Side-chain requirements of a minibinder for a Rotaria NHL repeat-containing protein

The site on the NHL repeat-containing protein from Rotaria sp. Silwood1 poses a mixed chemical problem. It consists largely of β-strands, which offer both backbone hydrogen-bonding groups and hydrophobic side chains, and it is dotted with arginines. A binder has to satisfy the polar groups while covering the nonpolar surface. All structures and binding effects described here come from computation, and none is measured.

Target sequence: MDENGSLYITDGGKNEVRRYRRGESQGTVVAGGNGYGNRLDQLSYPRYVFVDRDHSVYVSDEGNHRVMKWMEGAKQGIVVAGGQGQGNDLTQLSYPLGVVVDQLGTVYVADRGNNRIMRWPKGATQGSVIVGGNGK

Starting binder sequence: MEEMLEFFERHDDGDLFMTLVVDEDGDERFFILMSKSELFIFAPDGTLVSSVPVDDDKDPIEFAKEFVDEFLESR

Backbone model:
């Protein structure tokens, strides 16, 4: 097996994330792929993807105002940021875009609808604003 | 970290976002933002590594795969 690169691509139209190993024509669904919706096995217009060292997929599930983590091989994701409805409370997100995750599992998310960047430590039930959000 | 997220937001026009994972055992990964006219590739620290014009005649995913193959071969 050639392990020199895998490309993970969000597909907002199919509401899934696919992984293409080099040489693969079809790719493999690694998150979503169960229709448009807000169930834990669904995504709604996913935008950005981050992949950690364990090959877990973090996806900004824009239409559901949450960030999901899909462990490799999982049938559904878990909510790691937002997911309490669209809003500007510290438990909420609004149209999240870019997502990156550090080695400790802390999620940094661009909460575009609220003009802020939030930091959500692993296991946190709310985030904190690290950029913007007040009088920007 | 914050700079990288802000950069993505400034350049996001609703197109494809991709993550290229090169080294399964390491931290080496690249981020690719593909607009209708241009593909941008970034290092993990948010530094723009390269950009190339998009070929409108190709399927976007196939174009991205070809770019990735060439990018990896040139490393």

The 75-residue binder lays its first helix across target Tyr48, Val100 and Ile117, pairs its first strand with the target strand running from Ser6 to Thr10, and rests its second helix near target Tyr20 and Arg22. Each trial makes one mutation in the working design, initially this starting sequence, and is compared with it.

In trial 1, F8L ranks far worse. Binder Phe8, in the first helix, packs against target Tyr48 and forms a backbone hydrogen bond to it. Leucine keeps only the packing, and binder Phe17 and Thr19 lose contact with target Val49 and Val51, respectively. The larger, flat ring may seat this region better.

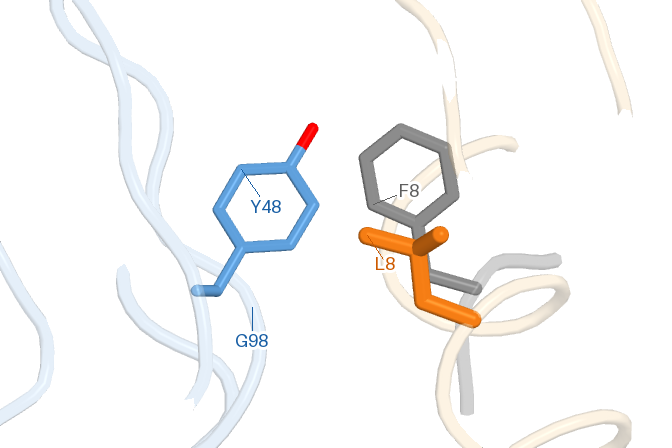
F8L beside target Tyr48 and Gly98, with the old side chain in gray, the new one in orange and target residues in blue. Dashes in these pictures mark polar contacts in a single prediction; the text follows the consensus of the predictions, so the two can differ.

Trial 2, K65A, sharply reduces predicted binding. From the second helix, binder Lys65 lies against target Tyr20 and hydrogen-bonds to the backbone of Glu24 and Ser25. Alanine does neither and only grazes target Leu7. Binder Phe17 also loses its hydrogen bonds to target Thr10, while its neighbors take its place against Tyr48, suggesting that the first strand shifts.

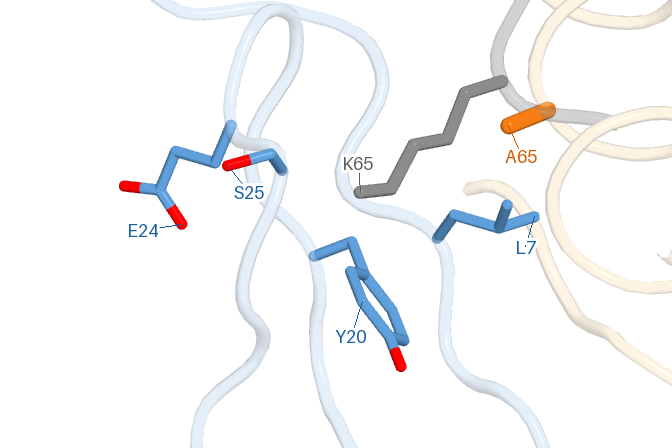
K65A with target Leu7, Tyr20, Glu24 and Ser25.

With D25Y in trial 3, the design is inferior by the score. Asp25, in a binder loop, only brushes target Arg53, and tyrosine finds no stable partner. Removing a negative charge near an arginine may be unfavorable, but the local contacts explain little.

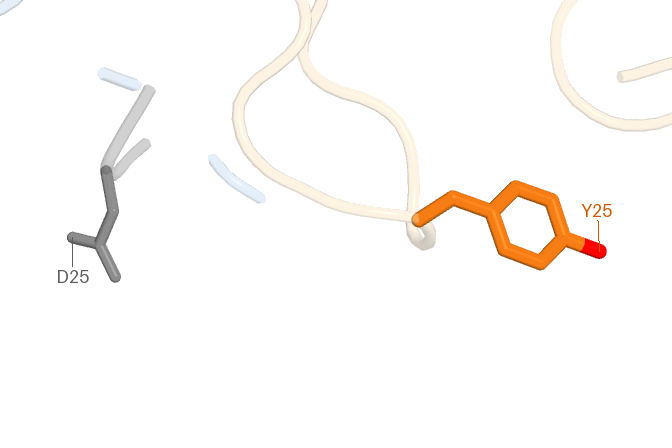
D25Y, with the old binder laid onto the new pose and no target residue close enough to draw.

The modelled interface deteriorates with D12W in trial 4. Binder Asp12, in the loop after the first helix, forms a salt bridge with target Arg47 and a hydrogen bond with Tyr48. Tryptophan packs against target Arg47 and Leu97 instead, which apparently does not repay the lost polar interactions.

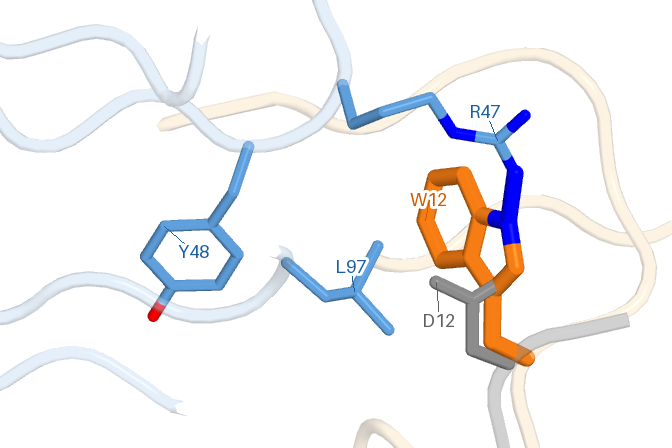
D12W with target Arg47, Tyr48 and Leu97.

Trial 5 introduces K65E, which ranks far worse. Glutamate touches target Leu7 but abandons Tyr20, and its carboxylate cannot donate hydrogen bonds to backbone carbonyls as the lysine amine can. The binder's first strand rearranges as it does with alanine.

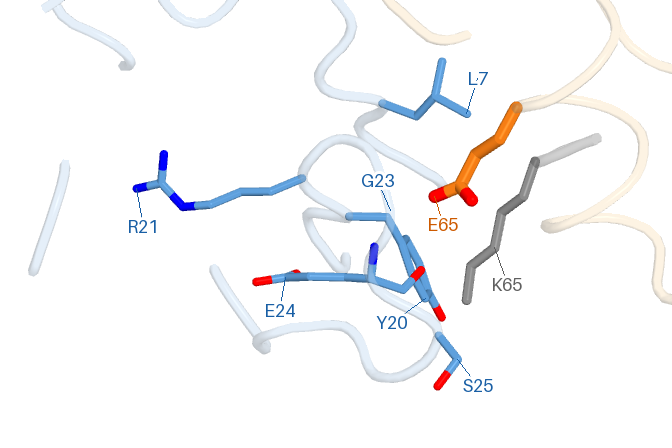
K65E with target Leu7, Tyr20, Glu24 and Ser25.

L72E, in trial 6, is markedly inferior by the score. Binder Leu72, late in the second helix, packs against target Arg22. Glutamate could in principle form a salt bridge there, yet it hardly reaches the arginine, and binder Phe17 again parts from target Thr10. Binder Asp69 and Glu73 already pair with Arg22, so position 72 probably serves as nonpolar cover.

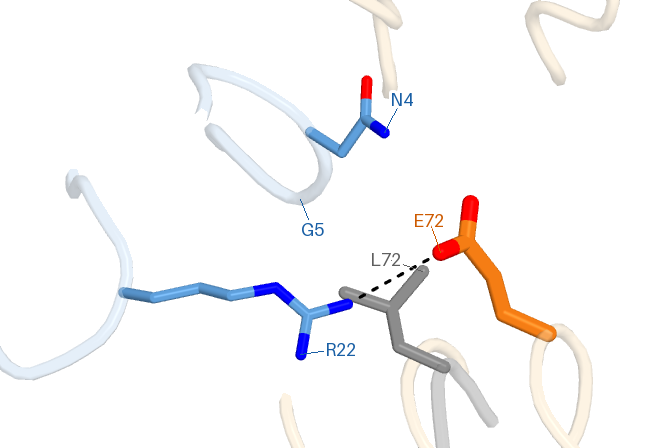
L72E with target Asn4, Gly5 and Arg22.

In trial 7, L72F reduces predicted binding. Phenylalanine retains the nonpolar character but makes only marginal contact with target Arg22, and binder Thr19 loses its hold on target Val49 and Val51. Leucine's shape thus seems to matter along with its hydrophobicity.

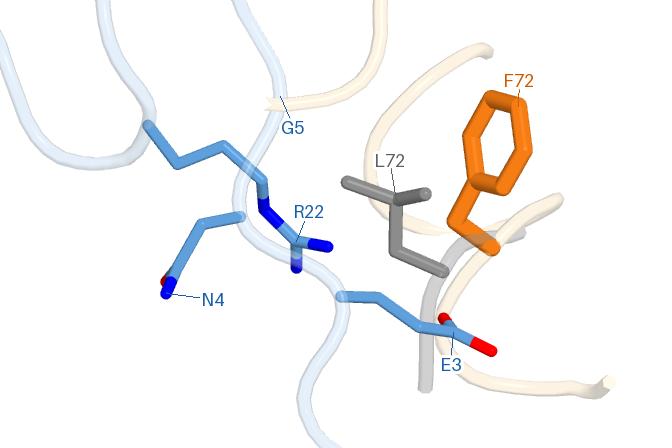
L72F with target Glu3, Asn4, Gly5 and Arg22.

E9V ranks far worse in trial 8. Binder Glu9, in the first helix, has only a glancing contact with target Arg112, yet the valine variant cannot be placed on the target with confidence. Lost charge attraction or the low helix propensity of valine could contribute, though the contacts do not establish a cause.

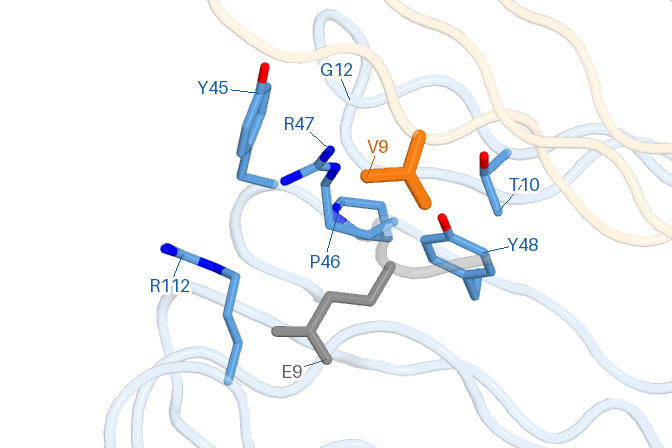
E9V laid onto the earlier design's pose, with target Tyr45, Arg47, Tyr48 and Arg112 among the residues drawn.

Trial 9, T19M, improves predicted binding. In the binder's first strand, Thr19 hydrogen-bonds to the backbone of target Val49 and packs against Val51. Methionine gives up that bond but keeps both the Val51 contact and the backbone pairing with target Tyr8, and it also reaches Phe50. Binder Leu20 gains contact with target Leu7. A long, flexible nonpolar chain appears to cover this hydrophobic patch more fully, and T19M enters the working design.

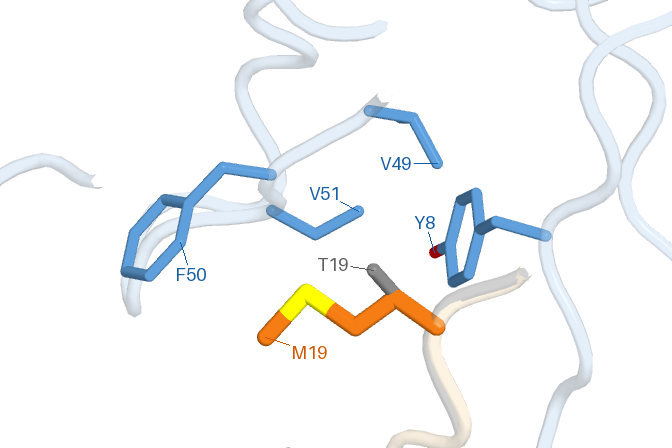
T19M with target Tyr8, Val49, Phe50 and Val51.

The modelled interface deteriorates severely with G14P in trial 10. Gly14, in the binder loop leading to the first strand, lies at the fringe of target Arg47, and the proline variant yields no reliable binding arrangement. Proline restricts the backbone and may hinder the turn in this sequence, but there are no dependable contacts to confirm this.

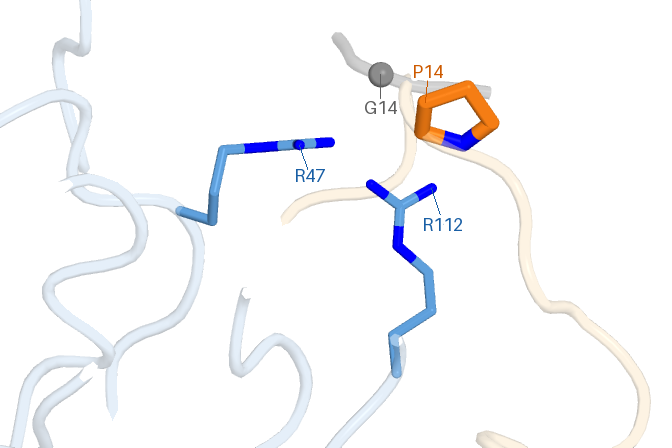
G14P with target Arg47 and Arg112.

In trial 11, F17A leaves predicted binding essentially unchanged. Alanine in the first strand preserves the backbone hydrogen bonds to target Thr10 and the contact with Tyr48, although it no longer reaches Val49. The ring therefore seems to add little beyond what the backbone and a methyl group provide. The working design retains Phe17.

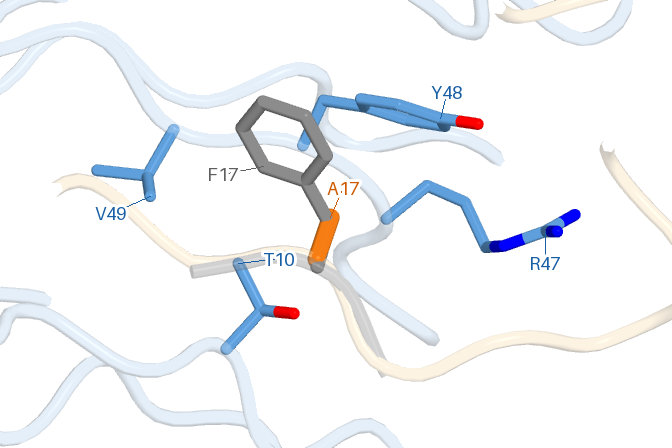
F17A with target Thr10, Arg47, Tyr48 and Val49.

L5Y, in trial 12, ranks far worse. Binder Leu5, in the first helix, nestles among target Gly98, Val99, Val100, Tyr108, Val109 and Ile117. With tyrosine, the position of the binder becomes uncertain. A plausible reason is that this close-fitting hydrophobic site cannot accept a longer, rigid ring tipped with a hydroxyl.

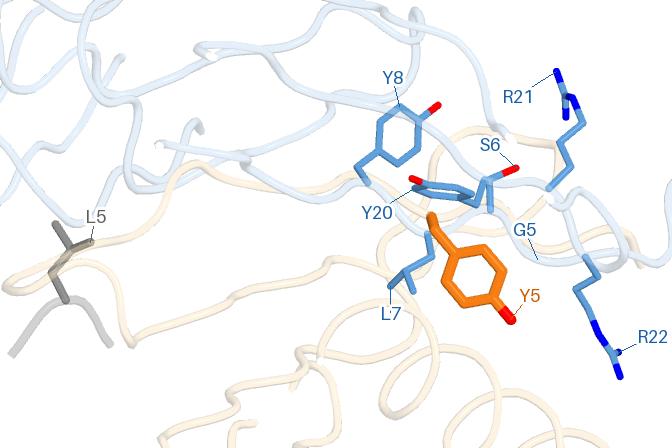
L5Y laid onto the earlier design's pose, with target Leu7, Tyr8, Tyr20 and Arg22 among the residues drawn.

With M18A in trial 13, the modelled interface improves. Binder Met18, in the first strand, packs against target Leu7 and Ile9, and alanine touches both as well. Elsewhere, binder Met4 regains contact with target Val100. Less bulk may let the paired strands settle more easily, although the contacts change too little to show this. M18A joins T19M in the working design.

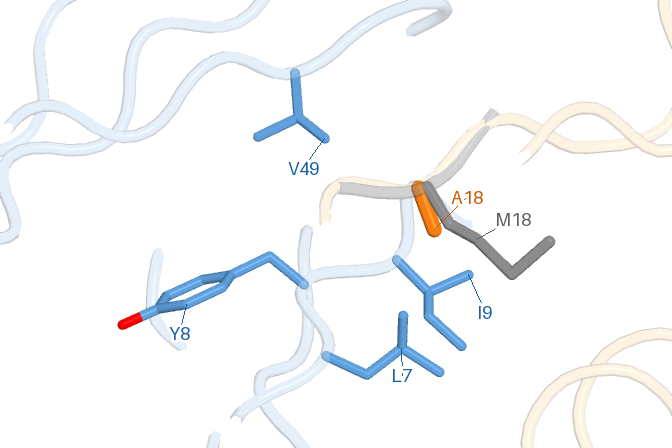
M18A with target Leu7, Tyr8, Ile9 and Val49.

Trial 14 applies G14P to this new background, and it ranks about level with the working design. Where glycine skims target Arg47, proline packs against Tyr48. Binder Asp12 loses its contacts with both residues, while binder Asp13 takes over the salt bridge to Arg47, a possible compensation. The contrast with trial 10 suggests that tolerance of proline depends on the surrounding sequence. The mutation is not carried forward.

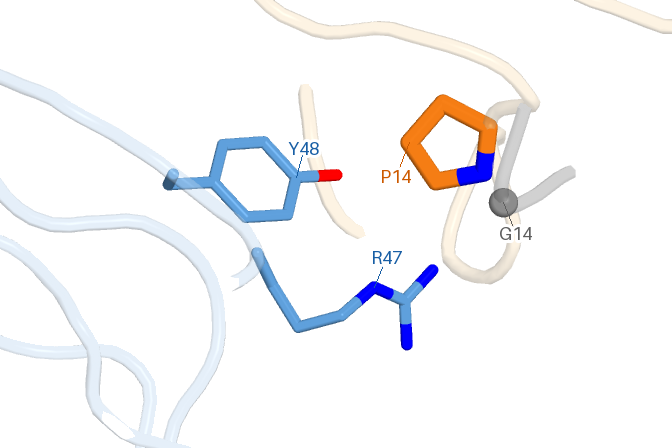
G14P with target Arg47 and Tyr48.

F17S is inferior by the score in trial 15. Like alanine, serine keeps the hydrogen bonds to target Thr10 and the Tyr48 contact while losing Val49, so the contacts do not separate the two. A hydroxyl may be less welcome than a methyl in this nonpolar setting, but the serine variant also carries M18A, which clouds the comparison.

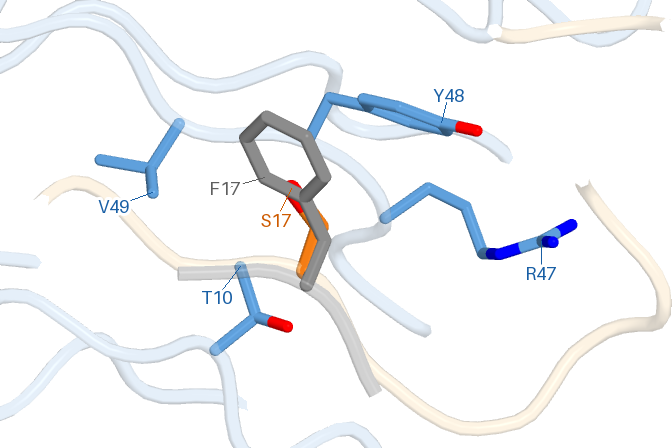
F17S with target Thr10, Arg47, Tyr48 and Val49.

In trial 16, predicted binding falls with K65L. Leucine keeps the contact with target Tyr20 and adds one with Leu7, but it cannot hydrogen-bond to the backbone of Glu24 and Ser25. Nonpolar packing seems to replace only part of what lysine does.

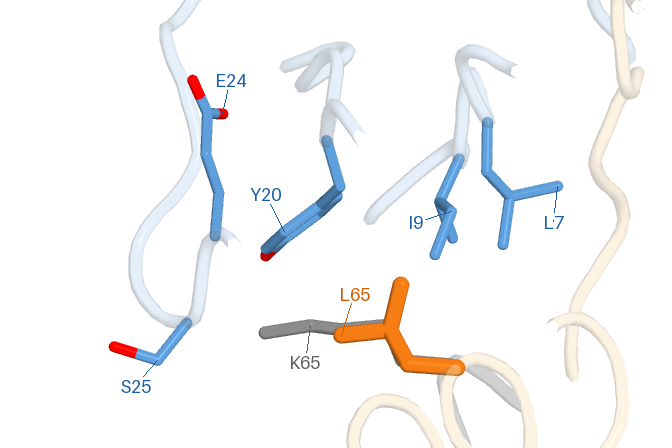
K65L with target Leu7, Ile9, Tyr20, Glu24 and Ser25.

K65M also ranks worse, in trial 17. Methionine resembles the unbranched stem of lysine and still lies against target Tyr20, but it lacks the amine. Every replacement at position 65 loses the hydrogen bonds to the target loop, and the two that also lose Tyr20 fare worst, albeit on an earlier background. Both stem and tip probably contribute.

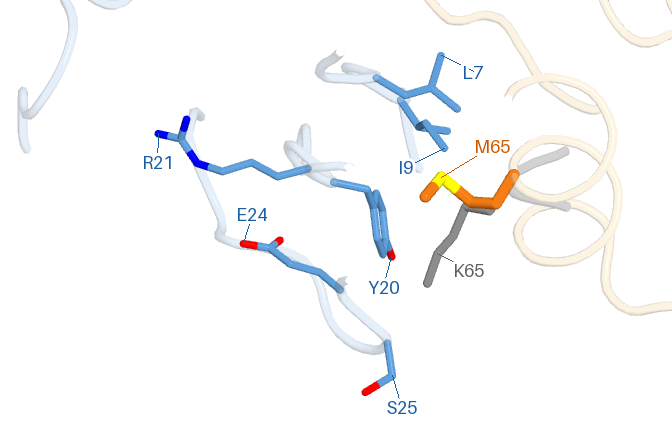
K65M with target Leu7, Tyr20, Glu24 and Ser25.

Trial 18, the reversion M19T, reduces predicted binding. Threonine restores the hydrogen bond to the backbone of target Val49 and packs against Val49 and Val51, but it loses Phe50. This agrees with trial 9 and suggests that methionine's nonpolar reach outweighs that bond with either Met18 or Ala18 beside it.

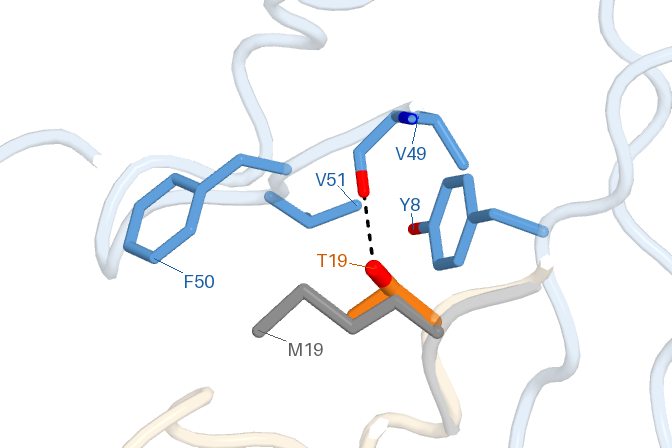
M19T with target Tyr8, Val49, Phe50 and Val51.

The best design overall carries M18A and T19M. It ranks far better than the starting binder, and its interface is predicted with confidence.

Final binder sequence: MEEMLEFFERHDDGDLFAMLVVDEDGDERFFILMSKSELFIFAPDGTLVSSVPVDDDKDPIEFAKEFVDEFLESR

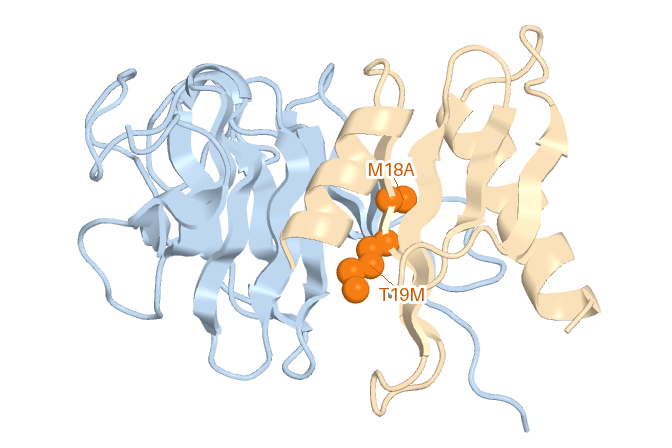
The whole final complex, with the target in pale blue, the binder in pale orange and the side chains that differ from the start as orange spheres.

For this target, the predictions favor a binder strand that pairs with target Ser6, Tyr8 and Thr10, carrying a small side chain at binder position 18 against Leu7 and Ile9 and a long nonpolar one at 19 against Phe50 and Val51. Position 17 does best with a nonpolar residue, though it may not need a large one. In the first helix, the favored residues are Leu5 in the hydrophobic site around target Val100, Phe8 against Tyr48, and Glu9, which forms a salt bridge with Arg112 in the final model. The following loop benefits from an acidic residue facing target Arg47. The second helix is best served by Lys65, which spans target Tyr20 and the backbone of Glu24 and Ser25, and by Leu72 against Arg22.

The predictions disfavor aromatic replacements at binder positions 5, 12, 25 and 72, valine at 9, serine at 17, and loss of the ring at 8 or the lysine at 65. Glutamate at 72 is also disfavored despite the nearby arginine, and proline at 14 is neutral at best.